Researcher: How does a nanobody grip a surface where charged helical side chains sit beside aromatic rings and a partly hydrophobic strand? Covering a polar group costs it its water, so it needs a partner in return. The target is a sugar metabolism cluster protein.

Target sequence: MADDDEGANLLIEVTKDFGETYAEVQAWAVPPSDRYPDGIKYSMQYGTTDGKTIIRYDNFPDHPGAAPHHKHLSNGKIEDIEFSGLEALYDRFKQEVRDHGEHW

Starting nanobody: EVQLVESGGGVVQPGGSLRLSCAASGFTVSDNLMYWYRQAAGIERELIASILPSGSTYYVDSVKGRFTISRDNSENTMYLQMNSLRAEDTGLYYCAALVNRRGVLREYWGQGTLVTVSS

Folding the sequences together gives this model.
Amino acid sequence: MADDDEGANLLIEVTKDFGETYAEVQAWAVPPSDRYPDGIKYSMQYGTTDGKTIIRYDNFPDHPGAAPHHKHLSNGKIEDIEFSGLEALYDRFKQEVRDHGEHW
Amino acid sequence: EVQLVESGGGVVQPGGSLRLSCAASGFTVSDNLMYWYRQAAGIERELIASILPSGSTYYVDSVKGRFTISRDNSENTMYLQMNSLRAEDTGLYYCAALVNRRGVLREYWGQGTLVTVSS
Repeated sequence: MADDDEGANLLIEVTKDFGETYAEVQAWAVPPSDRYPDGIKYSMQYGTTDGKTIIRYDNFPDHPGAAPHHKHLSNGKIEDIEFSGLEALYDRFKQEVRDHGEHW
Repeated sequence: EVQLVESGGGVVQPGGSLRLSCAASGFTVSDNLMYWYRQAAGIERELIASILPSGSTYYVDSVKGRFTISRDNSENTMYLQMNSLRAEDTGLYYCAALVNRRGVLREYWGQGTLVTVSS
């Protein structure tokens, strides 16, 4: 990849402001490890501007009871999600945000 | 350089058809998640259709059954076939793509093409 972006391990960066809510999608290339065996770390968050999370998809390993790929819901529940690539996950996340009534 | 250029907009009567084109450069349409959006005057831009690299498609309910997204890799172009057009379909139609540029996936947008459905 013809690349002068050596200072960033960033793979996705998308932000969207809906007014009193927002979405933020970030993913990074990281060294493969027991914590990130795919070499990818990501967070896709839909929340309120005053700091409450409505939905977050992530693969952070330190969430109690969570599968490697999971989503956090506003009621505190964590559900497993399937991971078949960042583009498919991004599209799915975007759709779930639209299901909450946002124009995205 | 990533570029998206829409064309094919115009004025049609209700019940008519149009095909929009989104010519892409700087990436391959079949390798990327791509979208069609529209924006009516005074309203926020809204998604109407998407297509994944796999070929899987999505349509919002208001266009399902009337609009068809497709792509032609030999011309590196995405299409939106719009049938049974209605006055509420009037608006500026944009294509967009999630494209890897210099190692980072970002959204890129075209300039839009205007569709007017008037009786």

Modeller: All structures and outcomes here are computed predictions, with no binding measurements behind them. Numbering runs sequentially along each chain, not by an antibody scheme.

At the start, the binder's CDR1 and CDR2 loops and nearby framework cover the target helix running from Glu87 to Arg98. CDR3 reaches target Tyr90 and Lys94 and lies along the target strand from Leu10 to Glu13.

Researcher: Assuming the Leu105Tyr variant were built, would it beat the starting design at binding the target?

Modeller: Most likely, yes, according to the prediction. In CDR3, leucine packs against target Ile12 and makes backbone hydrogen bonds with Leu11 and Glu13. Tyrosine keeps the Ile12 contact and the Leu11 bond, adds packing against target Leu11 and Glu87, and hydrogen-bonds to Glu87. That reach may outweigh losing the Glu13 backbone bond, binder Val104's contact with Ile12 and binder Arg106's salt bridge to Glu13. This becomes the running best.

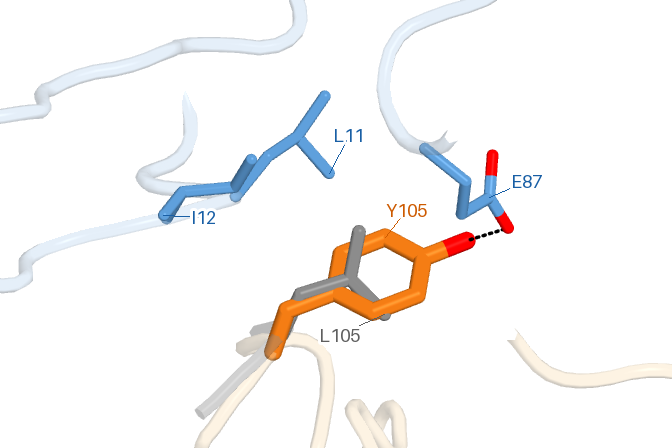
Leu105Tyr beside target Leu11, Ile12 and Glu87, with the old side chain gray, the new one orange and target residues blue. These views use one predicted model apiece and draw its polar contacts as dashes; the text follows the consensus of the predictions, so the two can differ.

Researcher: What happens to affinity when Leu33Ser is introduced?

Modeller: Predicted affinity falls sharply. This CDR1 leucine rests against target Glu87 and Asp91, and with serine no reliable bound arrangement emerges. Even acidic side chains have carbon stems to pack against, and serine probably covers too little of them.

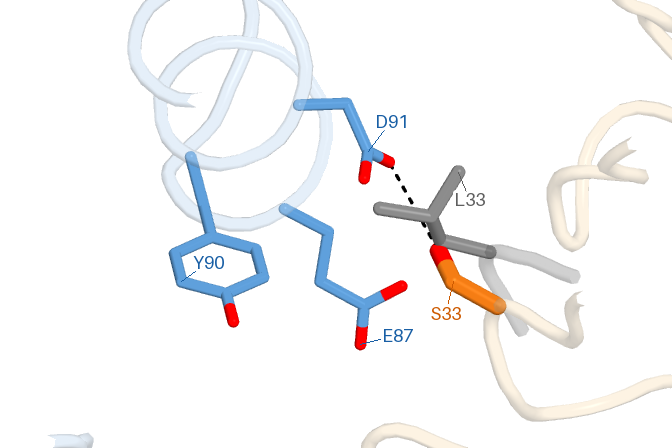
Leu33Ser with target Glu87, Tyr90 and Asp91.

Researcher: Does the Gly103Phe variant hold onto the target as well as before?

Modeller: No, it is predicted to hold far less well. The CDR3 glycine only grazes target Leu10 and Leu11, and the variant cannot be placed with confidence. The loop may need glycine's small size or backbone freedom.

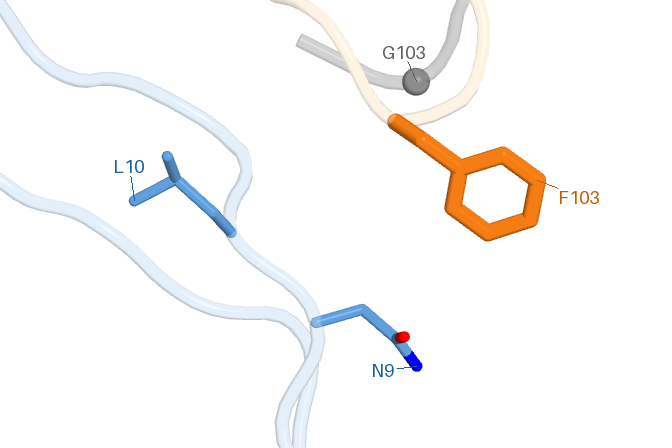
Gly103Phe laid onto the earlier design's pose, near target Asn9 and Leu10.

Researcher: Characterise the binding outcome of Pro53Ser.

Modeller: Predicted binding improves. This CDR2 proline has no lasting target contact, whereas serine hydrogen-bonds to target Glu87 through both backbone and side chain. Proline lacks both the amide hydrogen and the hydroxyl for that job. Binder Tyr35 and Leu52 also gain contacts with target Asp91, and binder Leu47 a backbone bond to target Arg98, though binder Tyr105 stops packing against Glu87. Ser53 is carried forward.

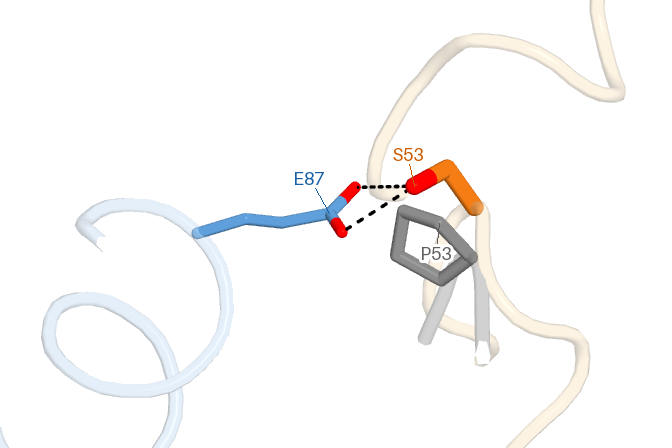
Pro53Ser with target Glu87.

Researcher: Which direction does binding move with Gly103Trp?

Modeller: Downward, in the prediction. Despite its bulk, tryptophan only brushes target Leu10 and Leu11, as glycine does, and binder Tyr58 loses its hydrogen bond to target Gln95. Neither aromatic tried here seems to find a useful surface.

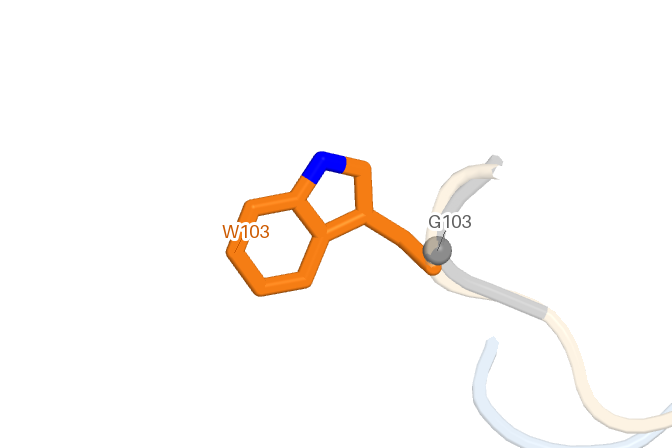
Gly103Trp, with no target residue close enough to draw.

Researcher: Is Leu52Gly harmful or helpful to the complex?

Modeller: Harmful, as modelled. The CDR2 leucine lies against target Glu87, Ala88 and Asp91, while glycine scarcely reaches Glu87. Contacts with target Arg98, Gln95 and Glu13 are also lost elsewhere, suggesting that a side chain here helps seat the whole binder.

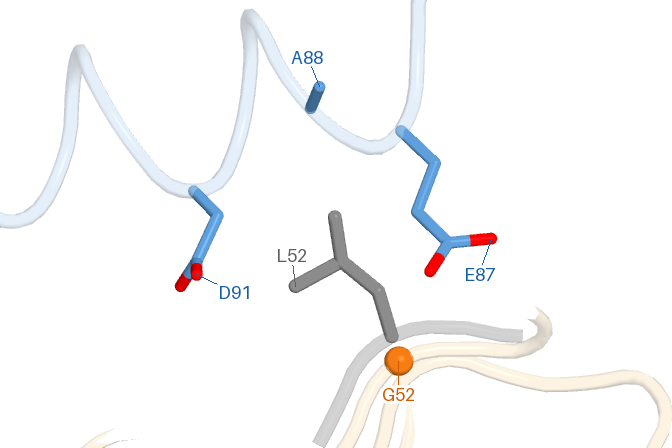
Leu52Gly with target Glu87, Ala88 and Asp91.

Researcher: If Tyr105Trp were built, would it beat the running best?

Modeller: Probably not; it is expected to fall short. Tyr105 now makes backbone bonds with target Leu11 and Glu13 and packs against Leu11 and Ile12, and tryptophan does the same. The losses lie elsewhere: binder Leu52, Tyr58 and Val104 give up contacts with target Asp91, Gln95 and Glu13, respectively. The larger ring may shift the fit.

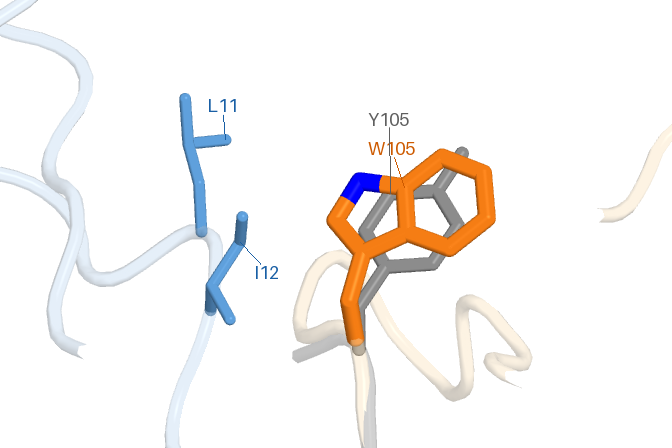
Tyr105Trp with target Leu11 and Ile12.

Researcher: What happens to affinity with Tyr105Asp?

Modeller: Computed affinity falls. The binder adopts a different pose, with aspartate against target Ile40 and without tyrosine's backbone bonds or strand packing. A short, charged side chain is probably a poor match for hydrophobic target Leu11 and Ile12.

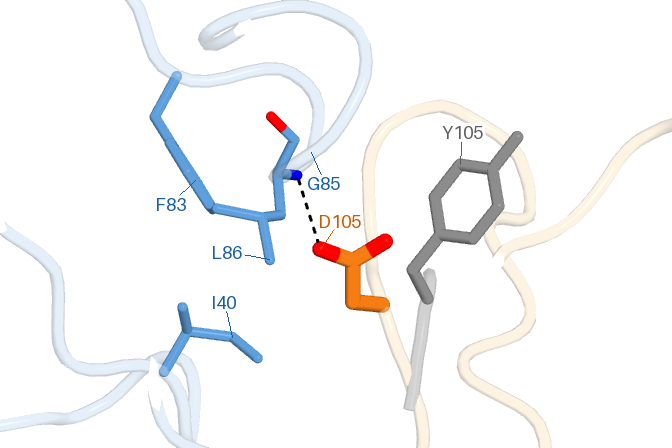
Tyr105Asp, with the old binder laid onto the new pose, near target Ile40, Phe83, Gly85 and Leu86.

Researcher: Does the Ser50Met variant hold on as well as the running best?

Modeller: No, its predicted hold is far weaker. This CDR2 serine hydrogen-bonds to target Asp91, and methionine yields no convincing complex. It removes the hydroxyl and probably crowds the helix as well.

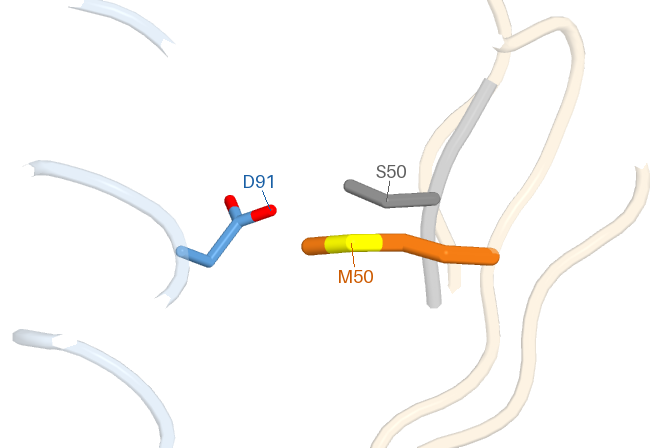
Ser50Met with target Asp91.

Researcher: How would you characterise the outcome of Asn100Pro?

Modeller: As improved binding in the prediction. Neither residue at this CDR3 position steadily touches the target, and binder Val104 loses its packing against target Glu13, so the contacts do not explain the gain. Proline restricts the backbone and might hold the loop in a useful shape. Pro100 joins the running best.

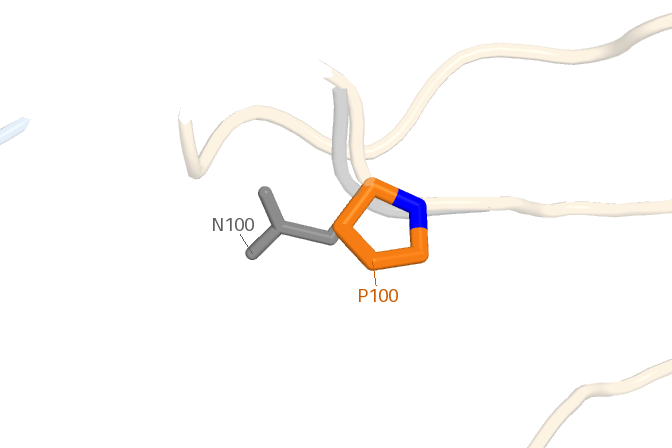
Asn100Pro, with no target residue near enough to show.

Researcher: Which way does binding move with Val104Leu?

Modeller: Predicted binding moves down. The CDR3 valine sits against target Leu10 and Ile12. Leucine keeps both and adds Glu13, but binder Glu107 loses its hydrogen bond to target Trp104. The longer side chain may displace its neighbours, so an added contact need not be a net gain.

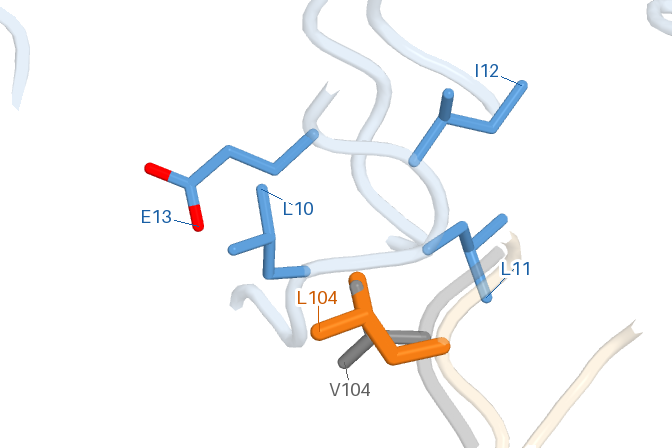
Val104Leu with target Leu10, Leu11, Ile12 and Glu13.

Researcher: Does Leu52Arg harm or help the complex?

Modeller: It is predicted to help. Arginine retains leucine's packing against target Ala88 and Asp91, gives up that against Glu87, and forms a salt bridge with Asp91. Its carbon chain appears to stand in for leucine while its positive tip complements the acidic helix. Arg52 is kept.

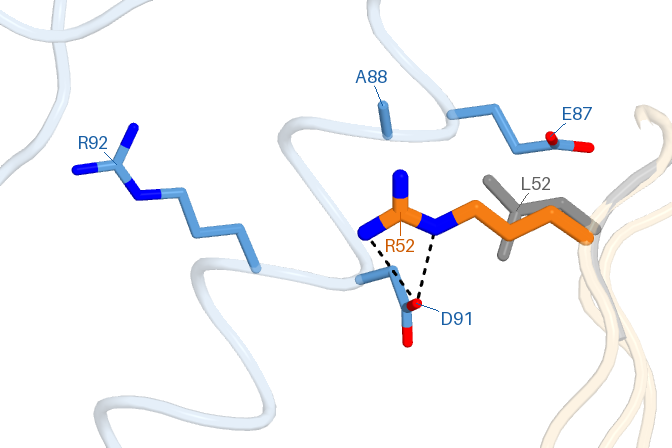
Leu52Arg with target Glu87, Ala88, Asp91 and Arg92.

Researcher: Assuming Leu33Tyr were built, would it bind better than the running best?

Modeller: Probably not; it is predicted to fall far short. Leucine here fits against target Glu87, Tyr90 and Asp91, with a backbone bond to Glu87. Tyrosine leaves the binder without a dependable pose. Taken with the serine result, this suggests a space suited to a medium-sized aliphatic residue.

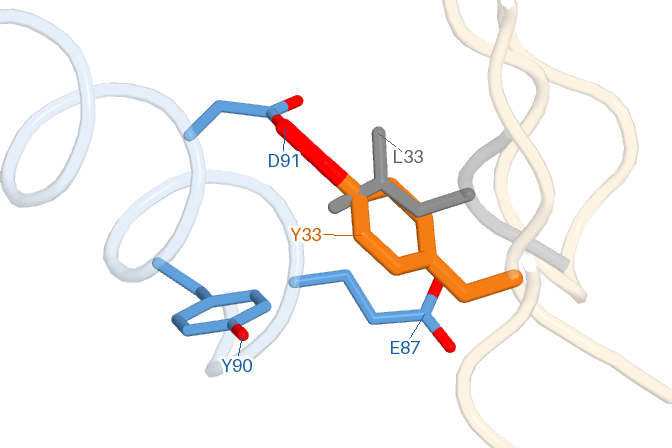
Leu33Tyr with target Glu87, Tyr90 and Asp91.

Researcher: What does introducing Ser50Gly do to affinity?

Modeller: Modelled affinity falls. Serine by now only skims target Asp91, and glycine makes no stable contact. Binder Tyr58 gains a hydrogen bond and packing with Asp91, while binder Arg52 loses its packing against target Ala88 and Asp91. Serine may therefore matter for positioning its neighbours.

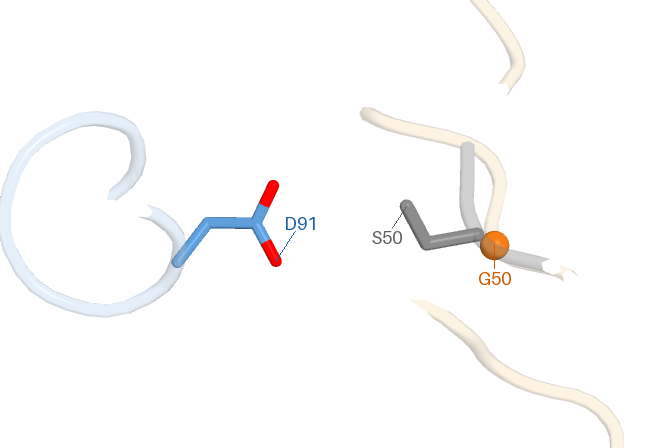
Ser50Gly with target Asp91.

Researcher: With Leu98His, does the binder hold on as well as before?

Modeller: No, it is expected to hold much less well. This CDR3 leucine leans on target Tyr90, and the histidine variant has no trustworthy placement. A flat, polar imidazole probably cannot reproduce that hydrophobic fit.

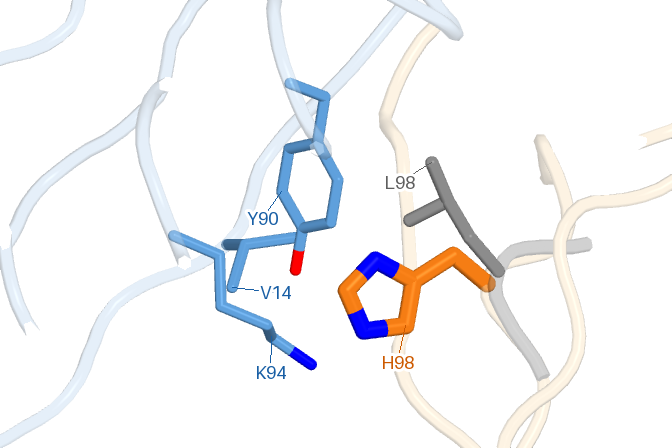
Leu98His laid onto the earlier design's pose, near target Val14, Tyr90 and Lys94.

Researcher: Characterise the binding outcome of Tyr105Leu.

Modeller: Predicted binding is impaired. Both residues make backbone bonds with target Leu11 and Glu13 and touch Ile12, so the contacts offer no explanation. The reversal does agree with the first trial in favoring tyrosine, even though its early contacts with target Glu87 are gone.

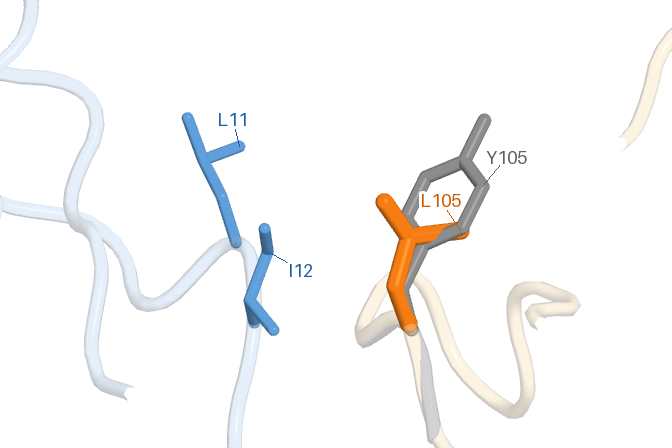
Tyr105Leu with target Leu11 and Ile12.

Researcher: In which direction does Glu107Asp move binding?

Modeller: Steeply downward, as computed. This CDR3 glutamate packs against target Val14 and Tyr90, hydrogen-bonds to Tyr90 and Trp104, and forms a salt bridge with Lys94. Aspartate gives no well-defined complex. It has the same charge but is one methylene shorter, so reach is the likely problem.

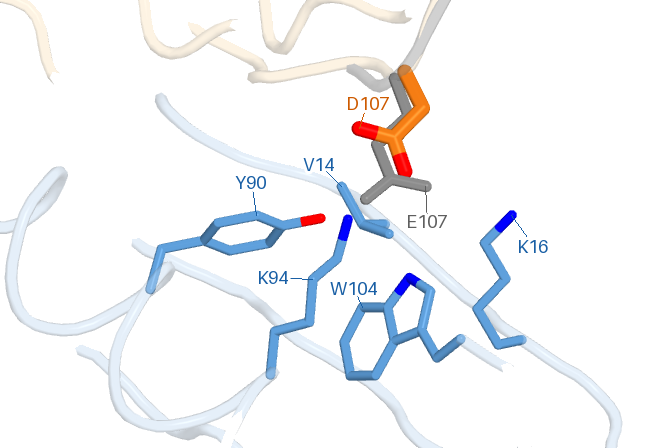
Glu107Asp laid onto the earlier design's pose, near target Val14, Lys16, Tyr90, Lys94 and Trp104.

Researcher: Is Val104Ile harmful or helpful?

Modeller: Neither; the prediction is roughly neutral. Isoleucine meets target Leu10 and Ile12 just as valine does. Both branch at the beta carbon, unlike leucine, which may suit an extended backbone beside the target strand. The running best keeps valine.

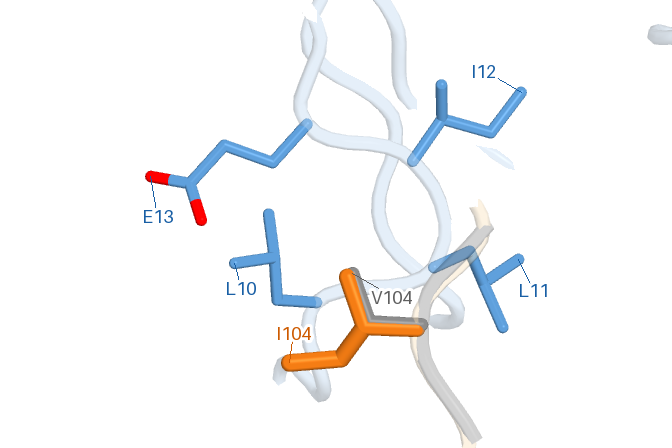
Val104Ile with target Leu10, Leu11, Ile12 and Glu13.

Researcher: Would a Tyr105Val variant, if built, beat the running best?

Modeller: Probably not; its predicted binding is far worse. Valine keeps the backbone bonds with target Leu11 and Glu13 and the Ile12 contact, and adds packing against Leu11. However, binder Glu107 no longer packs against target Tyr90. That may contribute, though it hardly explains so large a drop.

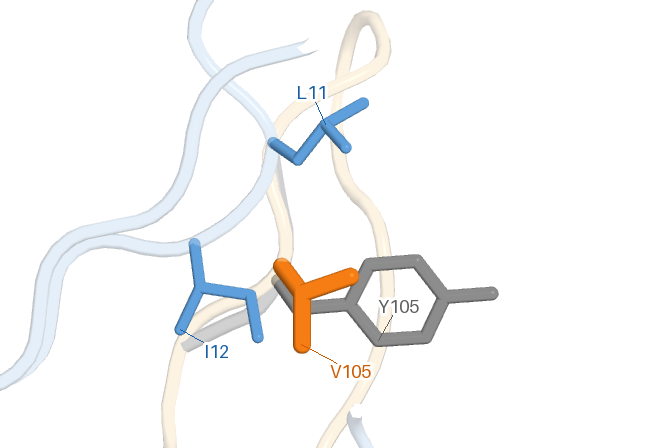
Tyr105Val with target Leu11 and Ile12.

Researcher: Which design is best overall?

Modeller: The one carrying Leu52Arg/Pro53Ser/Asn100Pro/Leu105Tyr. It is predicted to bind far better than the start, and its interface is modelled with confidence.

Final sequence: EVQLVESGGGVVQPGGSLRLSCAASGFTVSDNLMYWYRQAAGIERELIASIRSSGSTYYVDSVKGRFTISRDNSENTMYLQMNSLRAEDTGLYYCAALVPRRGVYREYWGQGTLVTVSS

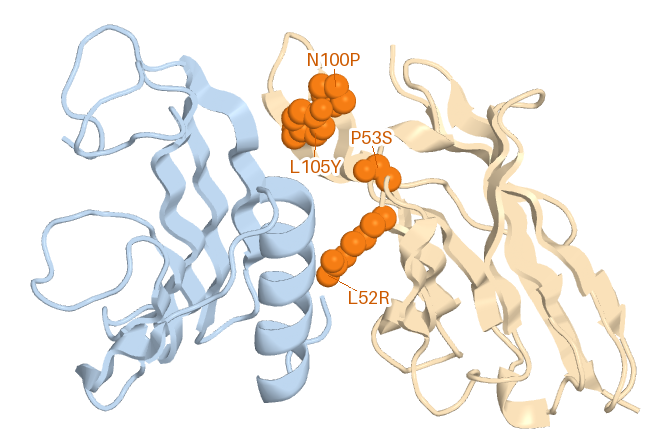
The whole final complex, with the target pale blue, the binder pale orange and the side chains that differ from the start as orange spheres.

Researcher: What does this target want from a binder?

Modeller: At the acidic patch formed by target Glu87 and Asp91, the predictions favor close packing combined with polar partners. On the binder, that means leucine at 33, arginine at 52 for packing and a salt bridge, and serine at 53 to donate hydrogen bonds. Serine at 50 is preferred to both glycine and methionine.

Around target Tyr90, they favor hydrophobic leucine at binder position 98 and a full-length glutamate at 107, which also reaches target Lys94 and Trp104. Along the target strand, they favor valine or isoleucine at binder position 104 and tyrosine at 105, whose backbone pairs with the target's. Binder Pro100 and Gly103 may support that loop's shape. Binder Tyr35, Tyr37, Leu47 and Tyr58 add contacts along the helix, and Arg106 pairs with target Glu13, but no trial tests them.

The predictions argue against large aromatics at binder position 103, removing the side chain at 52, leucine at 104, and tryptophan, aspartate or leucine at 105. The steepest predicted losses come from serine or tyrosine at 33, methionine at 50, histidine at 98, phenylalanine at 103, valine at 105 and aspartate at 107, which suggests that size and reach matter here as well as charge.